# Design review: a minibinder for tRNA 2-thiouridine synthesizing protein B

The target is tRNA 2-thiouridine synthesizing protein B from Acinetobacter rudis.

Target sequence: MTSPDKSLYLVQSDYEKTLPILERIETIYSENDSIILMGEAVLHYMNQFLIEKSRIYILESELGLLNEELAPSHIKLLNSSQFADLVLEYNRCITFK

Starting binder sequence: GEVQTFVVEIENANISEEESKKLLEEALEELRDALENLKDGVEITILANPSLAKQVAAEFILFLATGPGDYIATIDIKKLPDGDIDLDIKVEFN

A model of the two together, with the target as the first chain:
């Protein structure tokens, strides 16, 4: 029995475009999927859709964008090597800009 | 408009770190040229060992984050029976 397909969503959009993108992801998101927030999209880290998920990631290098000293409990941090490893764990990686 | 396709095959398992970095830079330059020529879309197919495929996928995602314009990029990842990885990268502009 093969594992089910799973997708990795990379949200690289400007701040003002990110909410519609997250709403679109919510309509297609499945339990095994994961989300990485990058750039200005990181500022949406407390979005209600994201808070309830266990596979939400931000790059360590961008932690300074948060108005907090530590990442919230629902956010997992990635260094560059972990980011590359994560990408290869998924059948499909989709980036939104 | 038409989607233009580029195929990059890196079939040799004995590629040095320096050779793999050079091949990655060449693949990124091809992508940059396609983006600058205002094409409707680009598809790049890369066949590589797991170490190089990891590097290529991560660098392409980061490279795309800095590009101008709105687009959706999809990377399909298929692990082949011989251990190599087939990366199919599609970029479509809005």
């Amino acid at each position: 029995m093969t594992s089910p397909d799973k997708s990795l969503y990379l949200v690289q959009s400007d701040y003002e475009k990110t909410l519609p993108i997250l709403e679109r992801i919510e309509t297609i998101y499945s339990e095994n999927d994961s989300i990485i927030l990058m750039g200005e999209a990181v500022l949406h880290y407390m979005n209600q859709f994201l808070i309830e998920k266990s596979r939400i990631y931000i790059l360590e290098s961008e932690l300074g964008l948060l108005n907090e000293e530590l990442a919230p409990s629902h956010i997992k941090l990635l260094n560059s090597s972990q980011f590359a490893d994560l990408v290869l764990e998924y059948n499909r990686c989709i980036t939104f800009k | 408009g038409e989607v233009q396709t580029f195929v990059v095959e890196i079939e040799n398992a004995n590629i040095s770190e320096e050779e793999s970095k050079k091949l990655l830079e060449e693949a990124l330059e091809e992508l940059r040229d396609a983006l600058e020529n205002l094409k409707d879309g680009v598809e790049i197919t890369i066949l590589a060992n797991p170490s190089l495929a990891k590097q290529v996928a991560a660098e392409f995602i980061l490279f795309l984050a800095t590009g101008p314009g709105d687009y959706i990029a999809t990377i399909d990842i298929k692990k082949l029976p011989d251990g190599d990885i087939d990366l199919d990268i599609k970029v479509e502009f809005n």

All structures here are computed, and every effect on binding is a prediction drawn from them, not a measurement.

## The loop and strand near target Lys97

Round 1 makes the binder changes Lys21Arg/Gly67Ala, and predicted affinity rises, making this the baseline. Position 21, in helix 1, has no stable target contact either way. Loop residue 67 keeps its backbone hydrogen bond to target Lys97, while binder Ala65 bonds to target Gln12. Alanine may stiffen the loop, though neither change is tested alone.

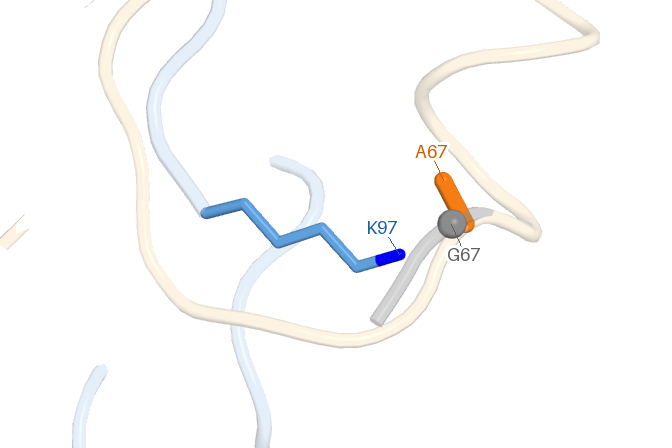
Gly67Ala beside target Lys97, with the old side chain gray, the new one orange and target residues blue. Dashes in these pictures mark polar contacts in a single prediction; the text counts only contacts that most of the models share.

Round 2, Leu38Ala/Ile72Thr, is superior by the score, and both changes carry forward. Loop position 38 stays clear of the target. In strand 3, Ile72 packs against target Phe96, whereas threonine only grazes target Ile94 and Thr95. The contacts do not explain the gain.

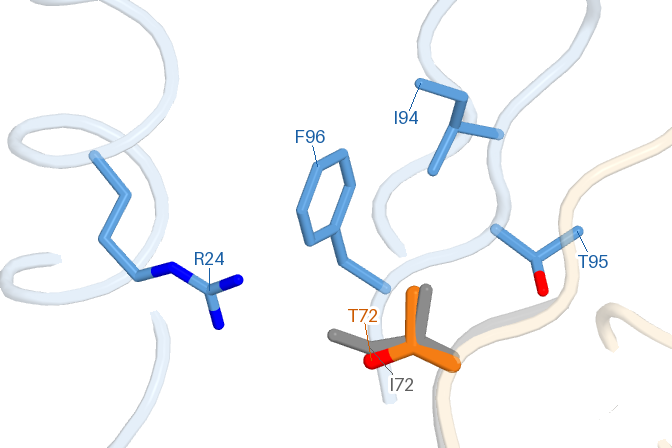
Ile72Thr with target Arg24, Ile94, Thr95 and Phe96.

Leu64Tyr/Ala67His, in round 3, is expected to reduce affinity and is dropped. In helix 2, Leu64 only brushes target Thr95 and Lys97; Tyr64 adds a backbone hydrogen bond to Lys97, and His67 keeps the existing one. The rings may be awkward to accommodate, but no lost contact shows this.

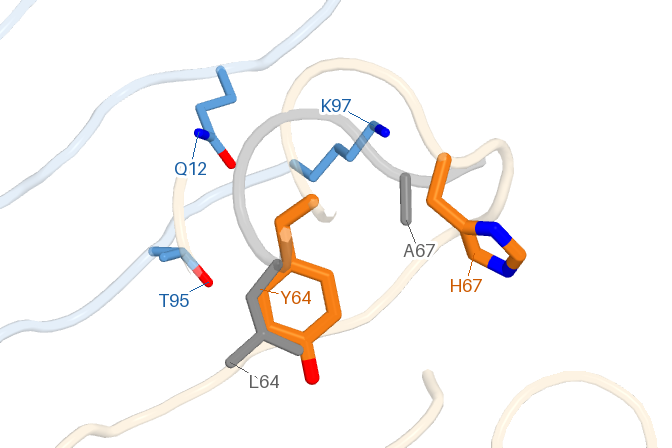
Leu64Tyr/Ala67His near target Gln12, Thr95 and Lys97.

With Ala65Lys/Ile75Val in round 4, predicted affinity falls sharply, so the baseline stands. Lysine retains alanine's contacts with target Met38 and Lys97, and adds contacts with target Gln12 and a salt bridge to target Glu62. In strand 3, Val75 keeps the backbone pairing with target Cys93 but stops packing against it. Fitting a long, charged side chain at 65 may cost more than its new contacts repay.

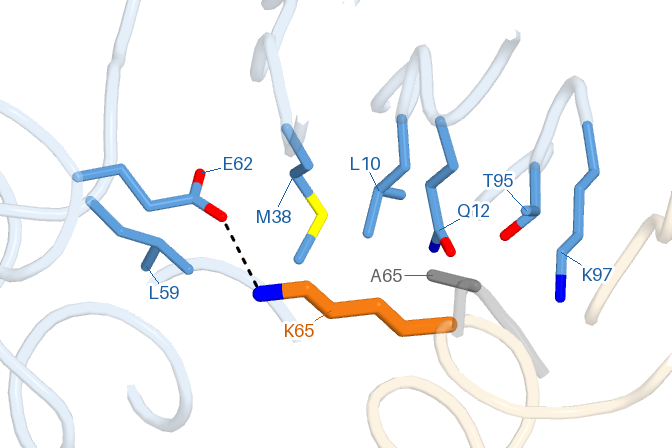
Ala65Lys among target Leu10, Gln12, Met38, Leu59, Glu62, Thr95 and Lys97.

Round 5 tries Leu64Tyr/Asp76Glu, which is inferior by the score and set aside. Tyr64 now rests against target Thr95 and Lys97 and bonds to the latter, but binder Ala65 loses its own bond to Lys97. Glu76, in strand 3, preserves aspartate's salt bridge to target Arg92 and adds packing. Two setbacks with Tyr64 cast suspicion on it, although it never appears alone.

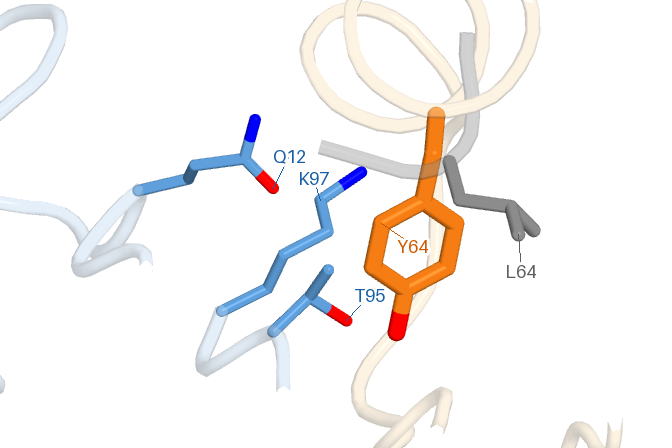
Leu64Tyr with target Gln12, Thr95 and Lys97.

## The pairing along the target's strand

Round 6, Ala53Ser/Ile75Val, is expected to enhance affinity and becomes the baseline. Position 53, in helix 2, skims target Leu88 before and after. Val75 again gives up packing on target Cys93 while holding the backbone pairing. Elsewhere, binder Thr72 settles against target Phe96 and binder Asn94 bonds to the backbone of target Lys97. Since valine is tolerated here, Lys65 looks the likelier culprit in round 4.

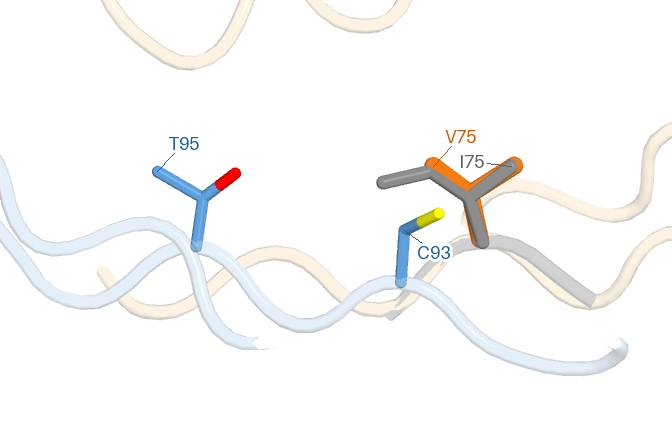
Ile75Val beside target Cys93 and Thr95.

In round 7, Ala67Leu/Val75Ile is far inferior by the score and is discarded. Leu67 keeps the backbone bond to target Lys97, and Ile75 packs on target Cys93 again. However, binder Ile61 loses Cys93, Ala65 loses target Met38, and Asn94 loses Lys97. Extra bulk at either site may displace helix 2.

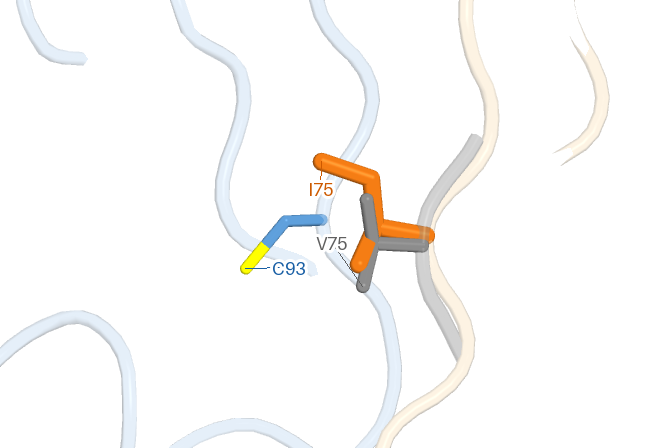
Val75Ile next to target Cys93.

Predicted affinity falls with Leu62Phe/Ala73Val in round 8, and neither change is kept. In helix 2, Phe62 reaches target Met38 as well as leucine's partner, target Phe83. Val73 adds packing to its strand pairing with target Thr95. Binder Ile61 loses target Leu10, suggesting that larger neighbors push it off that hydrophobic surface.

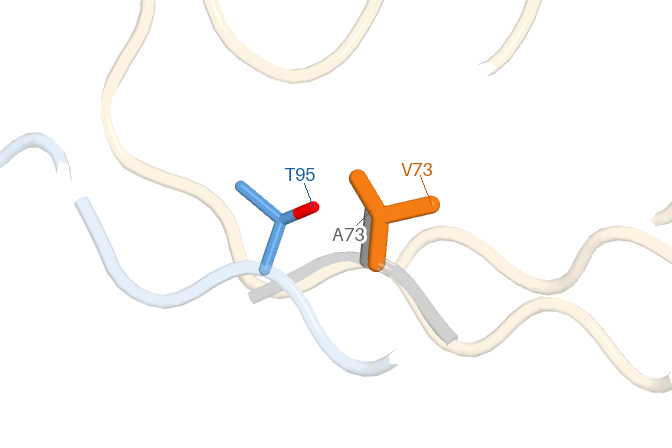
Ala73Val against target Thr95.

Round 9 brings Tyr71Gln/Lys79Ile, both in strand 3; the pair is expected to reduce affinity greatly and is rejected. Gln71 maintains the backbone pairing with target Lys97 but lacks tyrosine's packing, and binder Asn94 also loses its bond there. Ile79 gives up lysine's faint contact with target Leu88. A ring lying along the hydrocarbon part of Lys97 plausibly steadies this end of the strand.

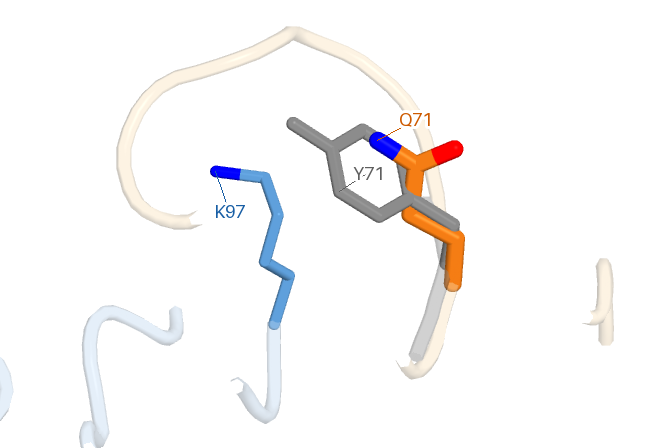
Tyr71Gln beside target Lys97.

## Helix 2 and the hydrophobic patch

Ala58Arg/Ile85Val, in round 10, is inferior by the score, leaving the baseline unchanged. Ala58 sits against target Phe83 and Ala84; arginine retains only Ala84, and binder Lys54 stops packing on target Asp85. In strand 4, Val85 loses isoleucine's light touch on target Leu88. A long, charged residue probably fits poorly where the two helices meet.

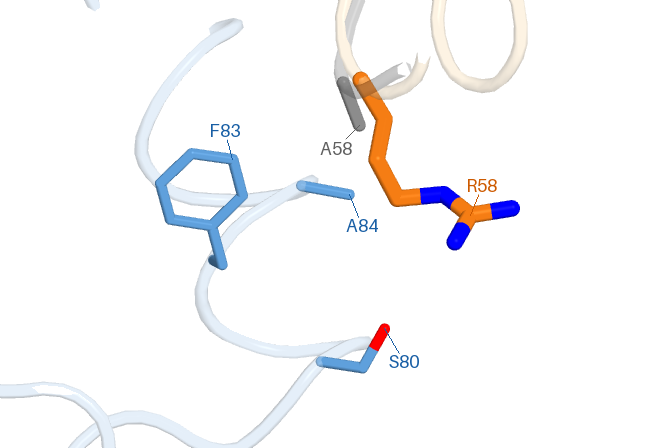
Ala58Arg with target Ser80, Phe83 and Ala84.

Round 11 tests Ile61Phe/Leu64Phe, and predicted affinity falls steeply, so both are dropped. Ile61 contacts target Leu10, Val87 and Cys93; phenylalanine adds target Phe83 and a backbone bond to target Gln12. Phe64 engages target Thr95 and Lys97. Yet binder Lys54, Ala58 and Ala65 each lose a packing partner, as though the rings unseat the helix.

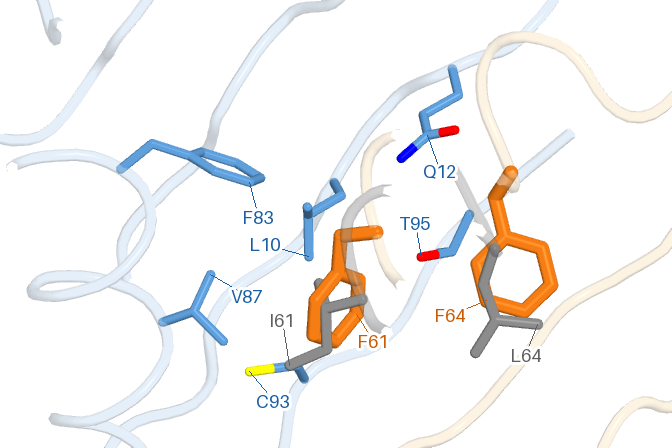
Ile61Phe/Leu64Phe with target Leu10, Gln12, Phe83, Val87, Cys93 and Thr95.

Round 12, Ile61Met/Leu64Ser, is much inferior by the score and is not retained. Met61 also adds target Phe83, and Ser64 makes a backbone bond to target Lys97. Again binder Lys54 stops packing on target Asp85, and Ala65 loses target Met38. Size alone cannot explain position 64, since serine is small. Leucine there, or a branched residue at 61, may help hold the helix in place.

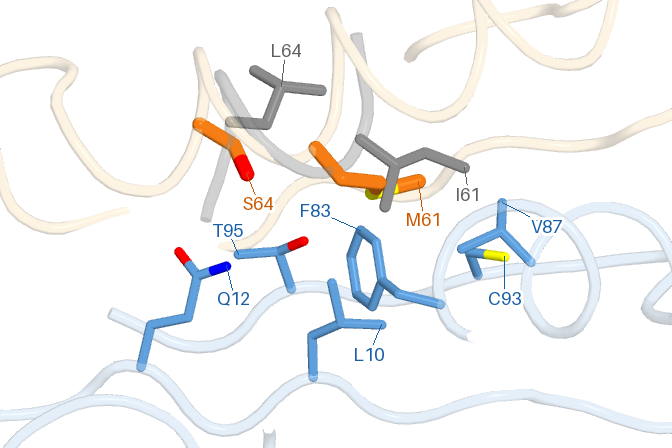
Ile61Met/Leu64Ser with target Leu10, Gln12, Phe83, Val87, Cys93 and Thr95.

Lys39Glu/Ala58Gly/Ile61Val, in round 13, is expected to enhance affinity and becomes the baseline. Loop position 39 has no lasting target contact. Gly58 only grazes target Phe83 and Ala84, while Val61 keeps isoleucine's partners and adds Phe83. Binder Lys54 gains target Ser81, and Ala57 gains target Leu88. Smaller side chains may let the helix sit closer, though the three changes cannot be separated.

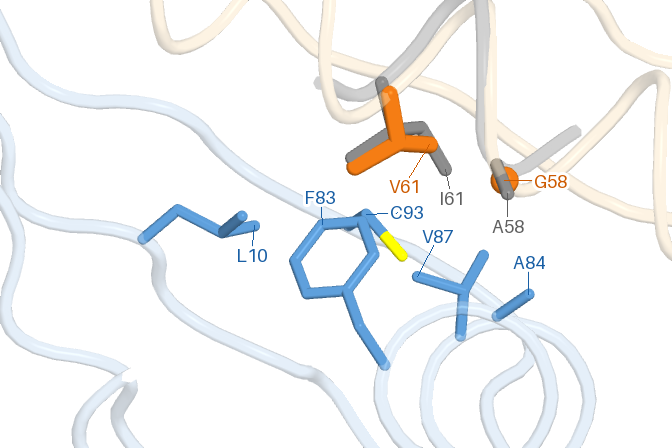
Ala58Gly/Ile61Val with target Leu10, Phe83, Ala84, Val87 and Cys93.

## The patch and its polar edges

In round 14, Ala65Gly/Asp70Glu lowers predicted affinity and is set aside. Glycine keeps the backbone bond to target Lys97 but cannot pack on target Met38, which binder Leu62 picks up. Loop residue Glu70 preserves the salt bridge to target Lys17 and adds packing. Binder Val61 loses target Cys93, and Asn94 loses Lys97. Alanine's methyl group may be the appropriate size at 65.

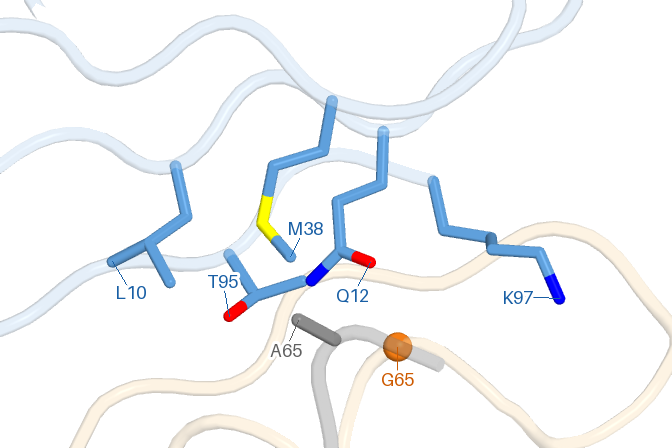
Ala65Gly with target Leu10, Gln12, Met38, Thr95 and Lys97.

Round 15, Ser53Lys/Val61Lys/Tyr71Leu, is far inferior by the score and is abandoned. The model cannot place this binder reliably, so its contacts are unknown. Lys61 would bury a charge in valine's hydrophobic site, a likely cause. Losing the Tyr71 ring at target Lys97, or adding lysine beside target Leu88, could also contribute.

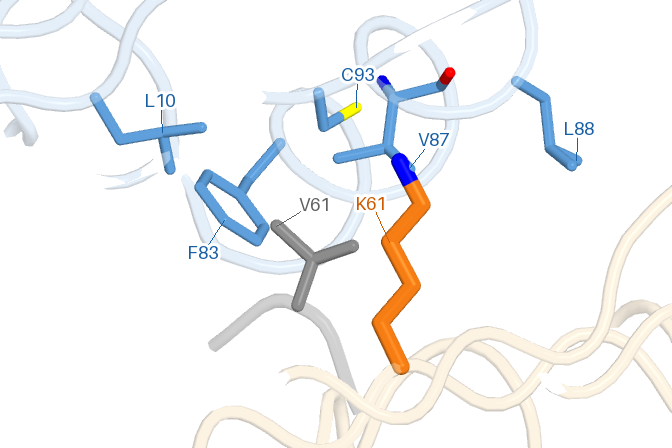
Val61Lys, laid onto the earlier design's pose, with target Leu10, Phe83, Val87, Leu88 and Cys93.

Predicted affinity falls in round 16 with Lys54Arg/Ile77Trp, and the baseline holds. Lys54, in helix 2, contacts target Ser81, Ala84, Asp85 and Leu88; arginine engages only Leu88 and target Asn91, forfeiting the Asp85 salt bridge. In strand 3, Trp77 keeps its backbone pairing with Asn91 but packs there instead of on target Val87. Binder Val61 loses target Phe83 and Ala65 loses target Met38, suggesting a shifted helix.

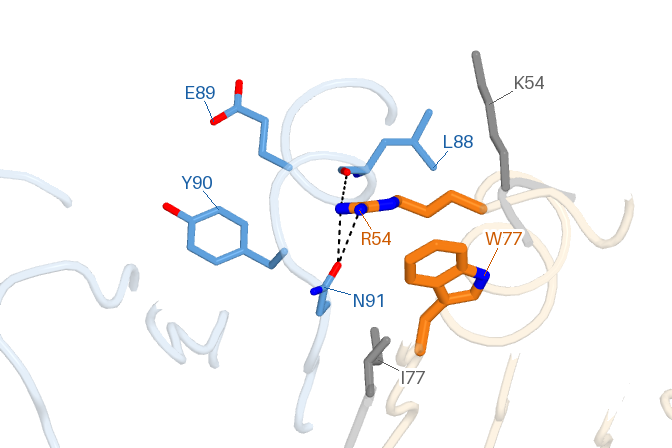
Lys54Arg/Ile77Trp, with the old binder laid onto the new pose, near target Leu88, Glu89, Tyr90 and Asn91.

## What this target wants

The best design comes from round 13 and carries Lys21Arg/Leu38Ala/Lys39Glu/Ala53Ser/Ala58Gly/Ile61Val/Gly67Ala/Ile72Thr/Ile75Val. It is far superior to the start by the score, and its interface is modeled with confidence.

Final binder sequence: GEVQTFVVEIENANISEEESRKLLEEALEELRDALENAEDGVEITILANPSLSKQVAGEFVLFLATAPGDYTATVDIKKLPDGDIDLDIKVEFN

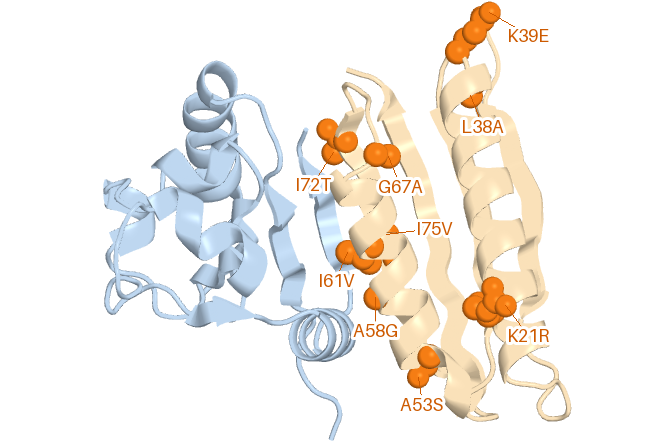
The final complex, with the target pale blue, the binder pale orange and side chains that differ from the start as orange spheres.

The predictions favor a binder strand whose residues 71, 73, 75 and 77 pair by backbone with target Lys97, Thr95, Cys93 and Asn91. They prefer tyrosine at 71, compact residues at 73 and 75, and isoleucine at 77 against target Val87.

On helix 2, they favor a small, branched hydrophobic residue at 61, facing target Leu10, Phe83, Val87 and Cys93. Around it they prefer a minimal side chain at 58, leucines at 62 and 64, and alanines at 65 and 67. At the edges, binder Lys54, Asp70 and Asp76 form salt bridges with target Asp85, Lys17 and Arg92, respectively.

Because changes are always tested together, each preference is an inference. Overall, the predictions argue against charges at 58, 61 or 65, and against larger side chains that gain local contacts while disturbing the seating of the helix.